Target, a toxin from Alphaproteobacteria: MPASNLTAYRLTPAAQCDLEDIWLYTAQTWSMAQADRYTDIIEDTFDRLLFMPEMARERPEFDPPVRIHPSSRHLIIYRVEQDQLIILRVLGAGQDWQTILRAADQ

Starting antibody Fv: VH: QVQLKESGPGLVAPSQSLSITCTVSGFSVSARSVHWVRQPPGKGLEWLGVIWADGFLLYNSALMSRLSINRDNSKSQVFLKLNSLQTDDTAIYYCARDKVGHFGSFAYWGQGTLVTVSA VL: DIQMTQSPASLSASVGETVTITCRASENVGLLLAWYQHKQGKSPQLLVYNANNLAEGVPSRFSGSGSGTQFSLKINSLQPEDFGSYYCQHSRNIPLTFGGGTKLEIK

The predicted pose of the binder on its target:
């Protein structure tokens, strides 16, 4: 896998809300320690995507195309635009993420 | 507090294998990447490899045939194994962790452990 | 592999002086460059990441600059605790590689 020149990733407002919701749900269900651990896993995956952004293929069925990579029980939806890695969403693997993403195409 | 600490054998004979343990606290080894770096005496630093949170491995190709990285999440430990030792494998061995959001920028280091490979 | 060449290899300076250490990459690494301080008997300490960002707790007398293949670490108003070795390191691709180091001695 070729590495990239990207220095940082950026979360959209929707992705930021996704992460906050994940942390809150995990903290309420299990513990603050487990919520921190789980968000660490997701952030570690962001760092790997930043280092190797082409690890997941582009999905042309979405407009504009996105890339989708799993992290534990979630999917990270992202794109590379203008030398930035953009985290579009962090969605539960059991959610109807295809419908969510197609609605955002509008 | 993020902390890492290496422990190793000190002295090892050539042709044998080296095993070093990195024990961590303040984070989970299953949630953050951990790197290995070494410094031969009087020389610069050499990156050896990384294990990511999901277990994905990347190695320095110069050592890839002799090197393995494993971990035990229940013990908060990451292991480095280097086979077929040569005297030029003598070095201080470090484990290190990235600054969040900045892969390859090592914000946290262990104290290092000296391994001498000598007949 | 990307080769990192540091200069000078050794440098002596007095307290209060300003020194600059340079680092050249054999290939374009963009801004993916870090600087470390490494004192005898201690582990390395991150000073700068992404070429020009100071790590937490690092005094403002340190600064990094450059991009692509040419980088500098500047230390203004040198203090006695600044002696030791300094290393640059890229994170553009694997292997991550370090410069050969610069030993800074305080007169």
């Amino acid at each position: 896998m070729p590495a990239s020149n990207l220095t940082a990733y950026r979360l959209t407002p929707a992705a930021q809300c996704d992460l906050e919701d994940i942390w809150l749900y995990t903290a309420q269900t299990w513990s603050m320690a487990q919520a921190d651990r789980y968000t660490d896993i997701i952030e570690d995956t962001f760092d790997r995507l930043l280092f190797m952004p082409e690890m997941a293929r582009e999905r042309p069925e979405f407009d504009p195309p996105v890339r989708i990579h799993p992290s534990s029980r979630h999917l990270i939806i992202y794109r590379v635009e203008q030398d930035q890695l953009i985290i579009l969403r962090v969605l539960g693997a059991g959610q109807d993420w295809q419908t969510i993403l197609r609605a955002a195409d509008q | 507090q993020v902390q890492l600490k290496e422990s190793g054998p000190g002295l090892v004979a050539p042709s044998q294998s080296l095993s070093i343990t990195c024990t961590v606290s303040g984070f989970s080894v299953s949630a953050r990447s951990v790197h290995w770096v070494r410094q031969p005496p009087g020389k610069g630093l050499e990156w050896l490899g990384v294990i990511w949170a999901d277990g994905f491995l990347l190695y320095n190709s110069a050592l890839m045939s002799r090197l393995s990285i494993n971990r035990d999440n229940s013990k908060s430990q990451v292991f480095l194994k280097l086979n077929s030792l040569q005297t030029d494998d003598t070095a201080i061995y470090y484990c290190a962790r990235d600054k969040v959001g900045h892969f390859g920028s090592f914000a946290y280091w262990g104290q290092g452990t000296l391994v001498t490979v000598s007949a | 592999d990307i080769q990192m060449t540091q200069s000078p290899a050794s440098l002596s300076a007095s307290v209060g002086e300003t020194v600059t250490i340079t680092c050249r990459a054999s290939e374009n690494v963009g801004l993916l460059l870090a600087w470390y301080q490494h004192k005898q008997g201690k582990s390395p300490q991150l000073l700068v990441y992404n070429a020009n960002n100071l790590a937490e707790g690092v005094p403002s007398r340190f600064s990094g600059s450059g991009s692509g293949t040419q980088f500098s670490l500047k230390i203004n108003s040198l203090q006695p605790e600044d002696f030791g070795s300094y290393y640059c390191q890229h994170s553009r691709n694997i292997p991550l590689t370090f410069g050969g180091g610069t030993k800074l001695e305080i007169k």

The site is a helical face of the toxin, where acidic Asp40, Glu43, Asp44 and Asp47 lie between Arg37 and Arg48, followed by hydrophobic Phe51, Met52 and Met55. VH covers this face, while VL mainly meets the toxin's N-terminal segment. Numbering is sequential along each chain, and residues without a VH or VL label belong to the toxin. All structures and binding changes here are computed predictions, not laboratory measurements.

The first mutant, VH A31M in CDR-H1, is a much poorer predicted binder than the start. The alanine rests against Asp40, and the methionine also reaches Arg37. However, VH Ser28 loses its packing against Arg37, and VL Asn50 its hydrogen bond to the Thr7 backbone. The longer side chain may disturb this pose.

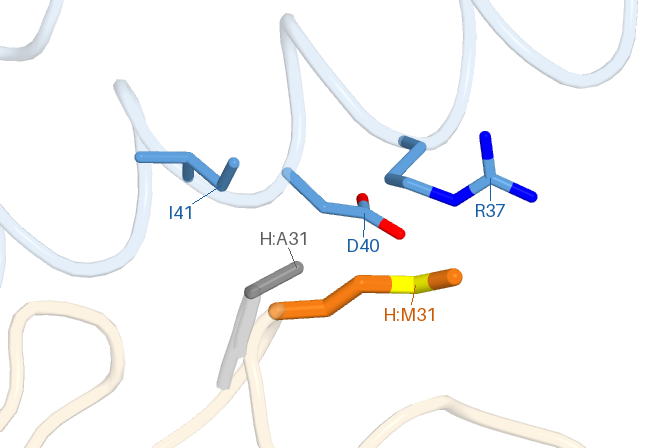
VH A31M near Arg37, Asp40 and Ile41, with the old side chain gray, the new one orange and toxin residues blue. Here and below, any dashes link polar atoms that lie close in one sampled model; the discussion ignores those that don't recur across predictions.

Pairing VH A31M with VH A107E in CDR-H3 reduces predicted binding relative to the start. The methionine again reaches Arg37 at the expense of VH Ser28, while VH position 107 has no stable toxin contact as either residue. The drop is smaller than with methionine alone, so the glutamate may compensate indirectly.

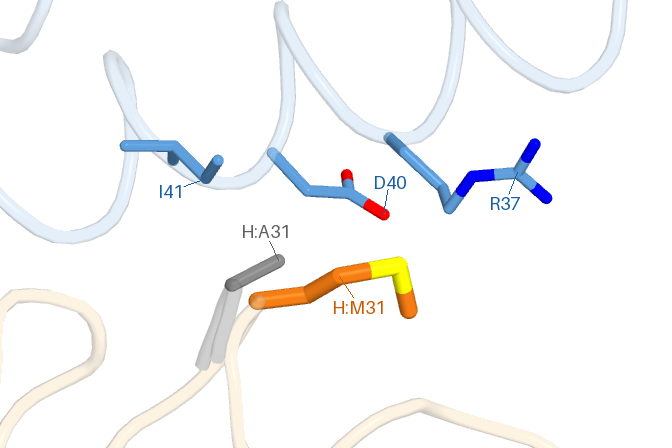
VH A31M in the mutant that also carries VH A107E, with Arg37, Asp40 and Ile41.

With VH S30I and VH A31M together, the modelled interaction gets much weaker, and the complex cannot be placed reliably. Isoleucine lacks the hydroxyl with which VH Ser30 can hydrogen-bond to Arg37, but methionine alone already costs heavily, so the isoleucine's share is unclear.

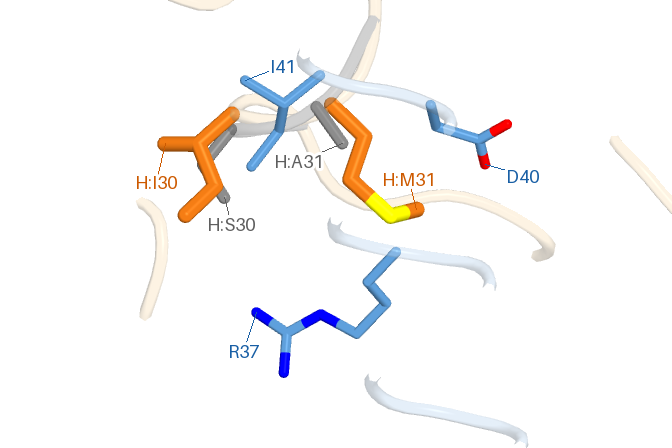
VH S30I and VH A31M with Arg37, Asp40 and Ile41.

Combining VH L58Y in CDR-H2 with VL R92L in CDR-L3 sharply reduces predicted binding. The tyrosine lies against Met52, where the old leucine only grazed Phe51. VL Leu92 contacts Ala3 and Asn5 but gives up the arginine's hydrogen bonds to both. That polar loss is a plausible cause, though neither change is tested alone.

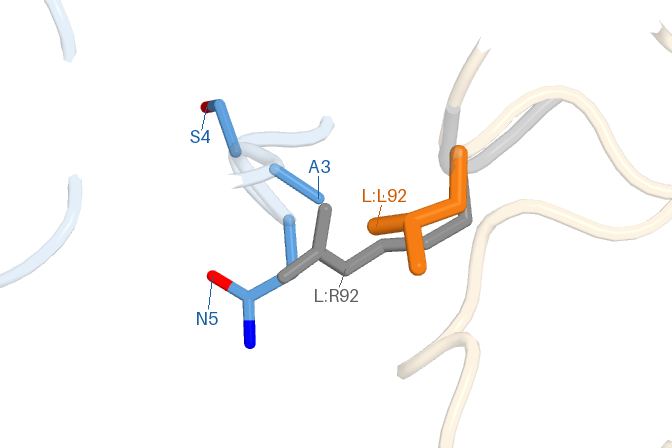
VL R92L with Ala3, Ser4 and Asn5.

VH W52I in CDR-H2 gives a far poorer predicted binder. The tryptophan lies against Asp47 and Arg48, whereas the mutant has no dependable binding mode. A small branched side chain probably cannot replace the broad ring on this helix.

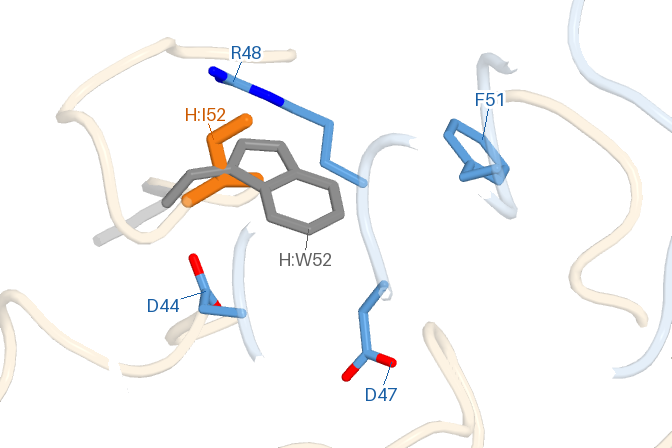
VH W52I laid onto the earlier design's pose, with Asp44, Asp47, Arg48 and Phe51.

VH R32L in CDR-H1 greatly weakens the modelled interaction. The arginine forms salt bridges with Asp40 and Glu43, and with leucine the antibody's placement becomes uncertain. This acidic patch appears to need a positive partner.

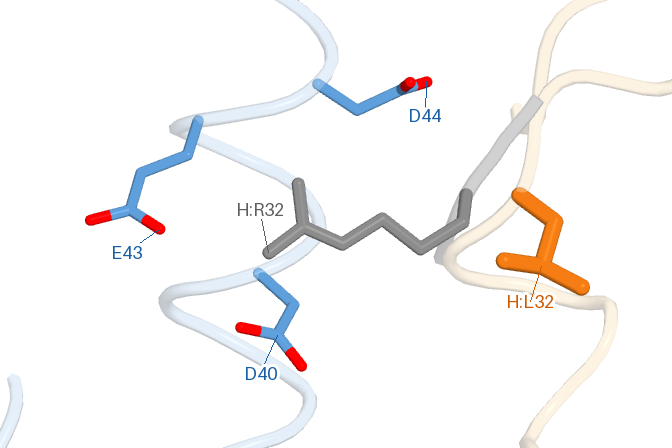
VH R32L with Asp40, Glu43 and Asp44.

VH V29R in CDR-H1 with VH V100P in CDR-H3 improves predicted binding over the start. Neither residue at VH position 29 holds a toxin contact, and the proline only brushes Asp47, much as the valine did. The differences lie nearby: VH Arg32 and VH Trp52 shift their packing from Asp40 and Asp47, respectively, to Asp44, VH Ala53 gains Ile41, and VH Ser28 no longer rests on Arg37. The loops seem to reseat on the helix, though the credit cannot be divided. Both changes carry forward as the best design so far.

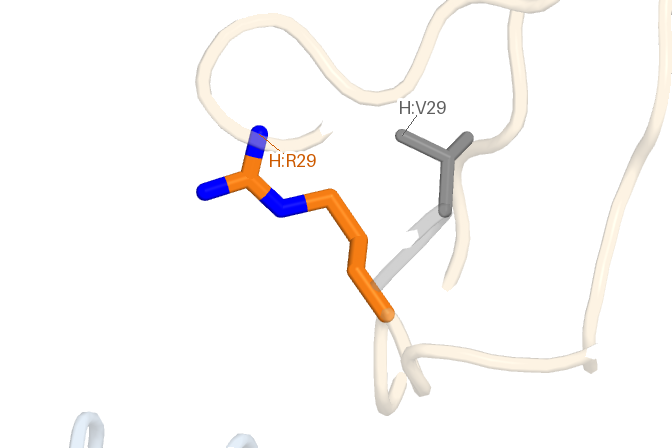
VH V29R, with the old binder laid onto the new pose.

On this background, VH F103G in CDR-H3 reduces predicted binding. The phenylalanine sits against Phe51, which glycine hardly reaches. VH Trp52 and VL Leu96 pick up Phe51, but VH Trp52 loses Asp44 and VH Phe56 loses Met52. The neighbours apparently cannot make up for the missing aromatic ring.

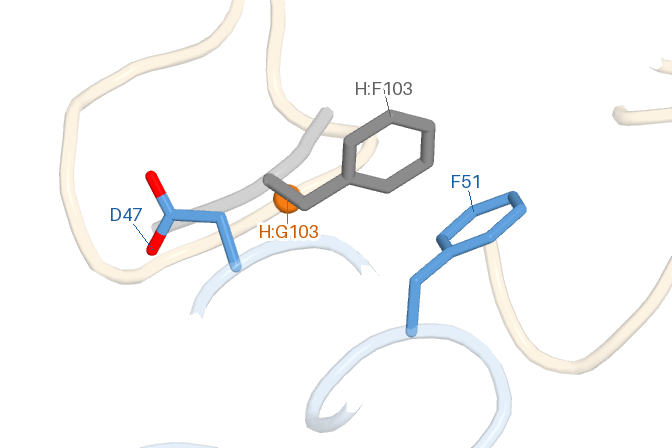
VH F103G with Asp47 and Phe51.

The mutant with VL L32E in CDR-L1 and VL N50D in CDR-L2 is a poorer predicted binder. Both original residues lie against Thr7. The glutamate only skims Ala3, Ser4 and Leu6, and the aspartate makes no lasting contact. Carboxylates are costly to bury and may suit this uncharged stretch poorly.

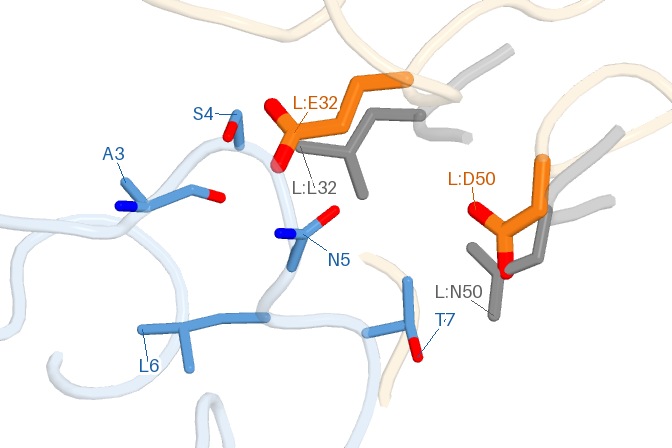
VL L32E and VL N50D with Ala3, Ser4, Asn5, Leu6 and Thr7.

With VH S30P and the CDR-L3 change VL S91D, the modelled interaction gets weaker. Their marginal contacts, with Asp40 and Phe51 respectively, stay as they were. VH Ala31 gains Asp40 and VL Leu96 gains Phe51, but VH Gly101 loses its backbone hydrogen bond to Asp47. A stiffened loop or a charge beside Phe51 could be responsible, and the contacts do not settle which.

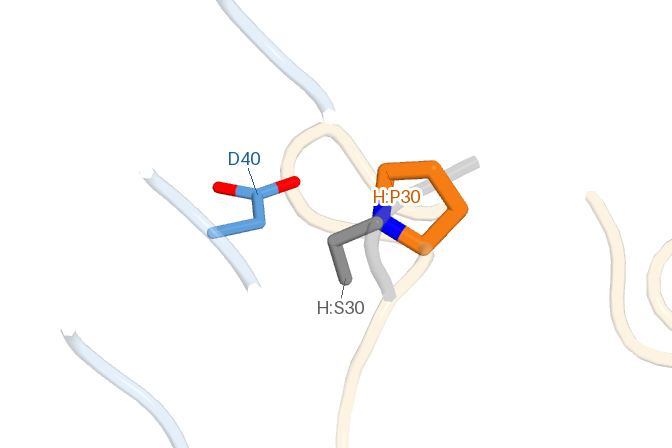
VH S30P with Asp40.

VH A31M, now made alongside VH Arg29 and VH Pro100, improves predicted binding. Here the alanine contacts only Ile41, while methionine spans Arg37, Asp40 and Ile41. Its backbone hydrogen-bonds to Asp40, as does that of VH Ser30. The same change was strongly unfavourable in the starting design, so the reseated loop probably makes room for it. It joins the best design so far.

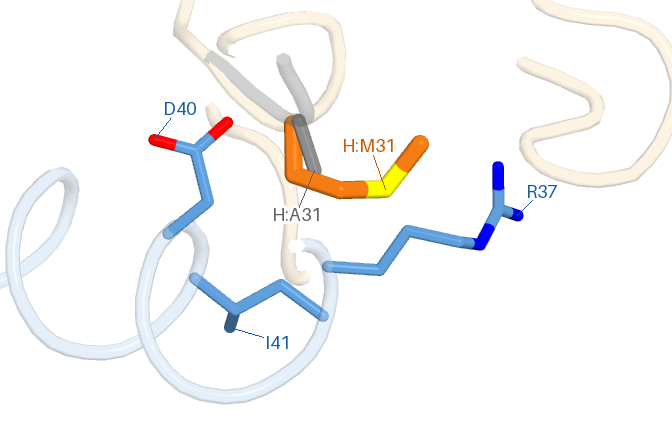
VH A31M on the VH V29R and VH V100P background, with Arg37, Asp40 and Ile41.

VH S28A in CDR-H1 leaves predicted binding essentially unchanged. The serine bonded to Arg37 at the start, but now neither it nor alanine engages the toxin, so the hydroxyl seems dispensable. The change is not kept.

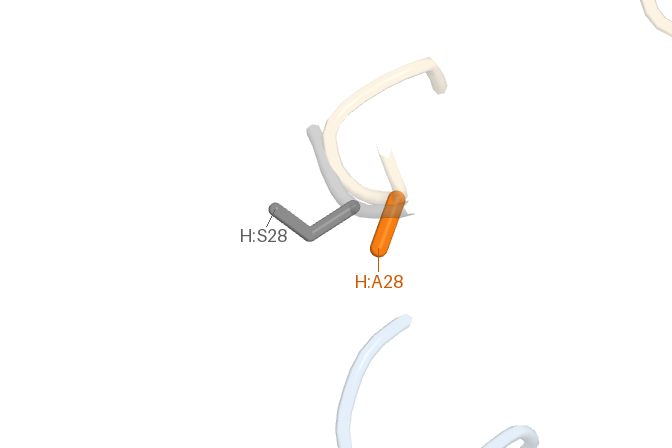
VH S28A in close-up.

VH R32K yields a poorer predicted binder. By now the arginine forms salt bridges with Asp40, Glu43 and Asp47 and lies against Asp44. Lysine only grazes Glu43 and Asp44, and the VH Ser30 backbone bond to Asp40 disappears. Charge alone seems insufficient, probably because arginine's broad guanidinium group can engage several carboxylates at once.

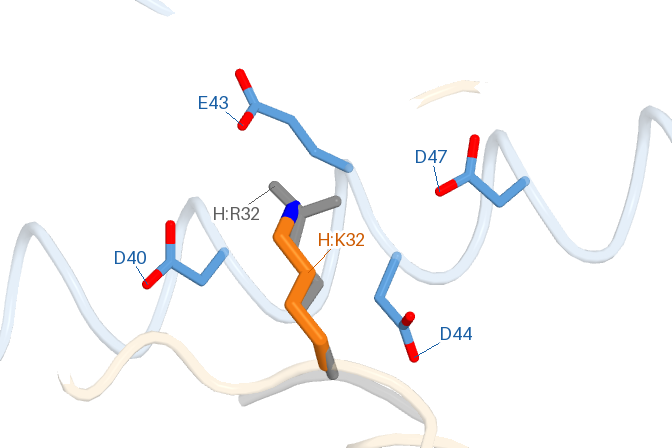
VH R32K with Asp40, Glu43, Asp44 and Asp47.

With VH D98N in CDR-H3 and VL A55E in CDR-L2, the modelled interaction gets stronger. Neither position holds a toxin contact before or after. VL Arg92 gains packing against Ala3, while VH Gly101 loses its backbone bond to Asp47, which does not clearly explain the gain. Removing a negative charge from a loop near the acidic helix may help, but that change is not isolated. Both are kept.

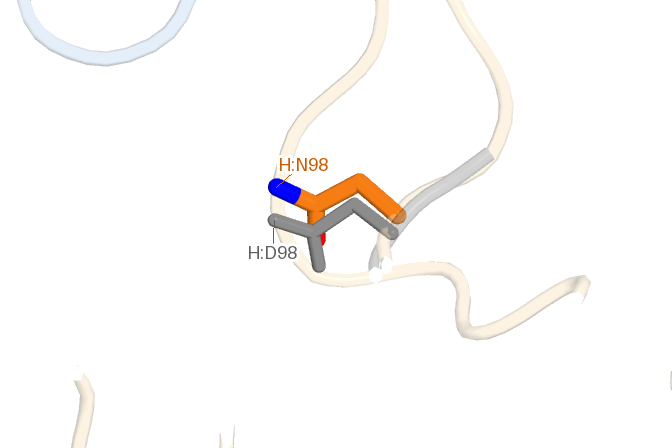
VH D98N in close-up.

VH L58A with VL S91M reduces predicted binding against this updated design. Alanine loses the leucine's contact with Met52, and the methionine, like the serine, scarcely reaches Phe51. VH Trp52 moves from Asp44 to Met52, and VL Asn50 loses its bond to the Thr7 backbone. New contacts of VH Ala53 with Ile41 and VL Leu96 with Phe51 apparently do not compensate.

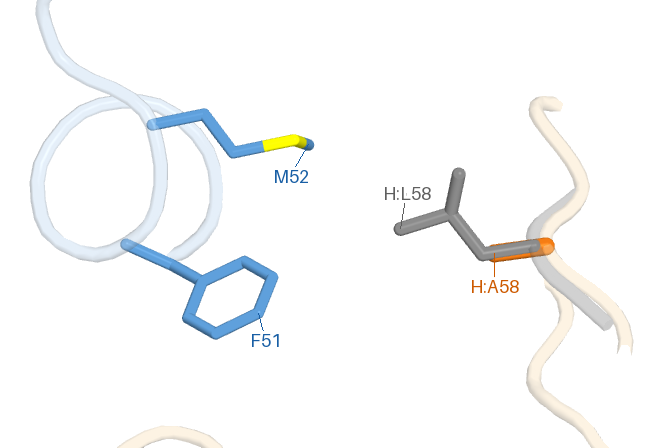
VH L58A with Phe51 and Met52.

The best design overall carries VH V29R, A31M, D98N and V100P plus VL A55E, and is a much better predicted binder than the start, with a confidently modelled interface.

Final sequence: VH: QVQLKESGPGLVAPSQSLSITCTVSGFSRSMRSVHWVRQPPGKGLEWLGVIWADGFLLYNSALMSRLSINRDNSKSQVFLKLNSLQTDDTAIYYCARNKPGHFGSFAYWGQGTLVTVSA VL: DIQMTQSPASLSASVGETVTITCRASENVGLLLAWYQHKQGKSPQLLVYNANNLEEGVPSRFSGSGSGTQFSLKINSLQPEDFGSYYCQHSRNIPLTFGGGTKLEIK

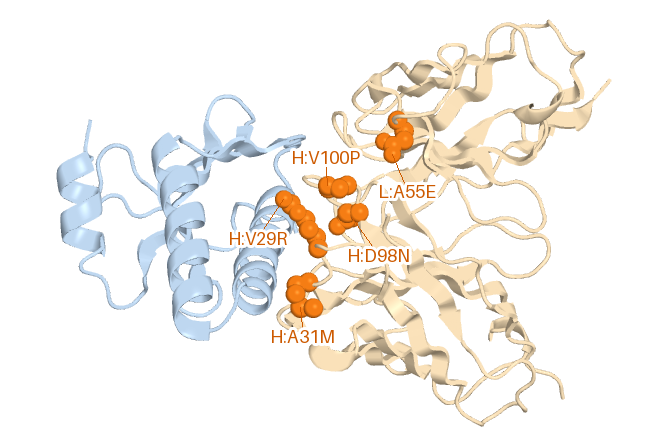
The final complex, with the toxin pale blue, the antibody pale orange and side chains that differ from the start as orange spheres.

Against this toxin, the predictions favor arginine facing the acidic helix. VH Arg32 pairs with Asp40, Glu43 and Asp47, and in the final model VH Arg29 also reaches Glu43. Backbone hydrogen bonds from CDR-H1 and CDR-H2 hold Asp40 and Asp44, while VH Asp54 pairs with Arg48. Methionine at VH position 31 adds coverage, but is favored only once VH Arg29 and VH Pro100 are present.

Further along, they favor large aromatic and hydrophobic side chains: VH Trp52 against Asp44 and Arg48, VH Phe103 and VL Ile94 against Phe51, and VH Phe56 and VH Leu58 against Met52. The toxin's N-terminus is best met by uncharged VL Leu31, VL Leu32 and VL Asn50 around Thr7, with hydrogen bonds from VL Arg92.

The predictions argue against replacing VH Arg32, even with lysine, and against shrinking VH Trp52 or VH Phe103. Less certainly, since the changes come in pairs, they disfavor acidic residues near Thr7 or Phe51 and replacement of VH Ser30, VH Leu58 or VL Arg92.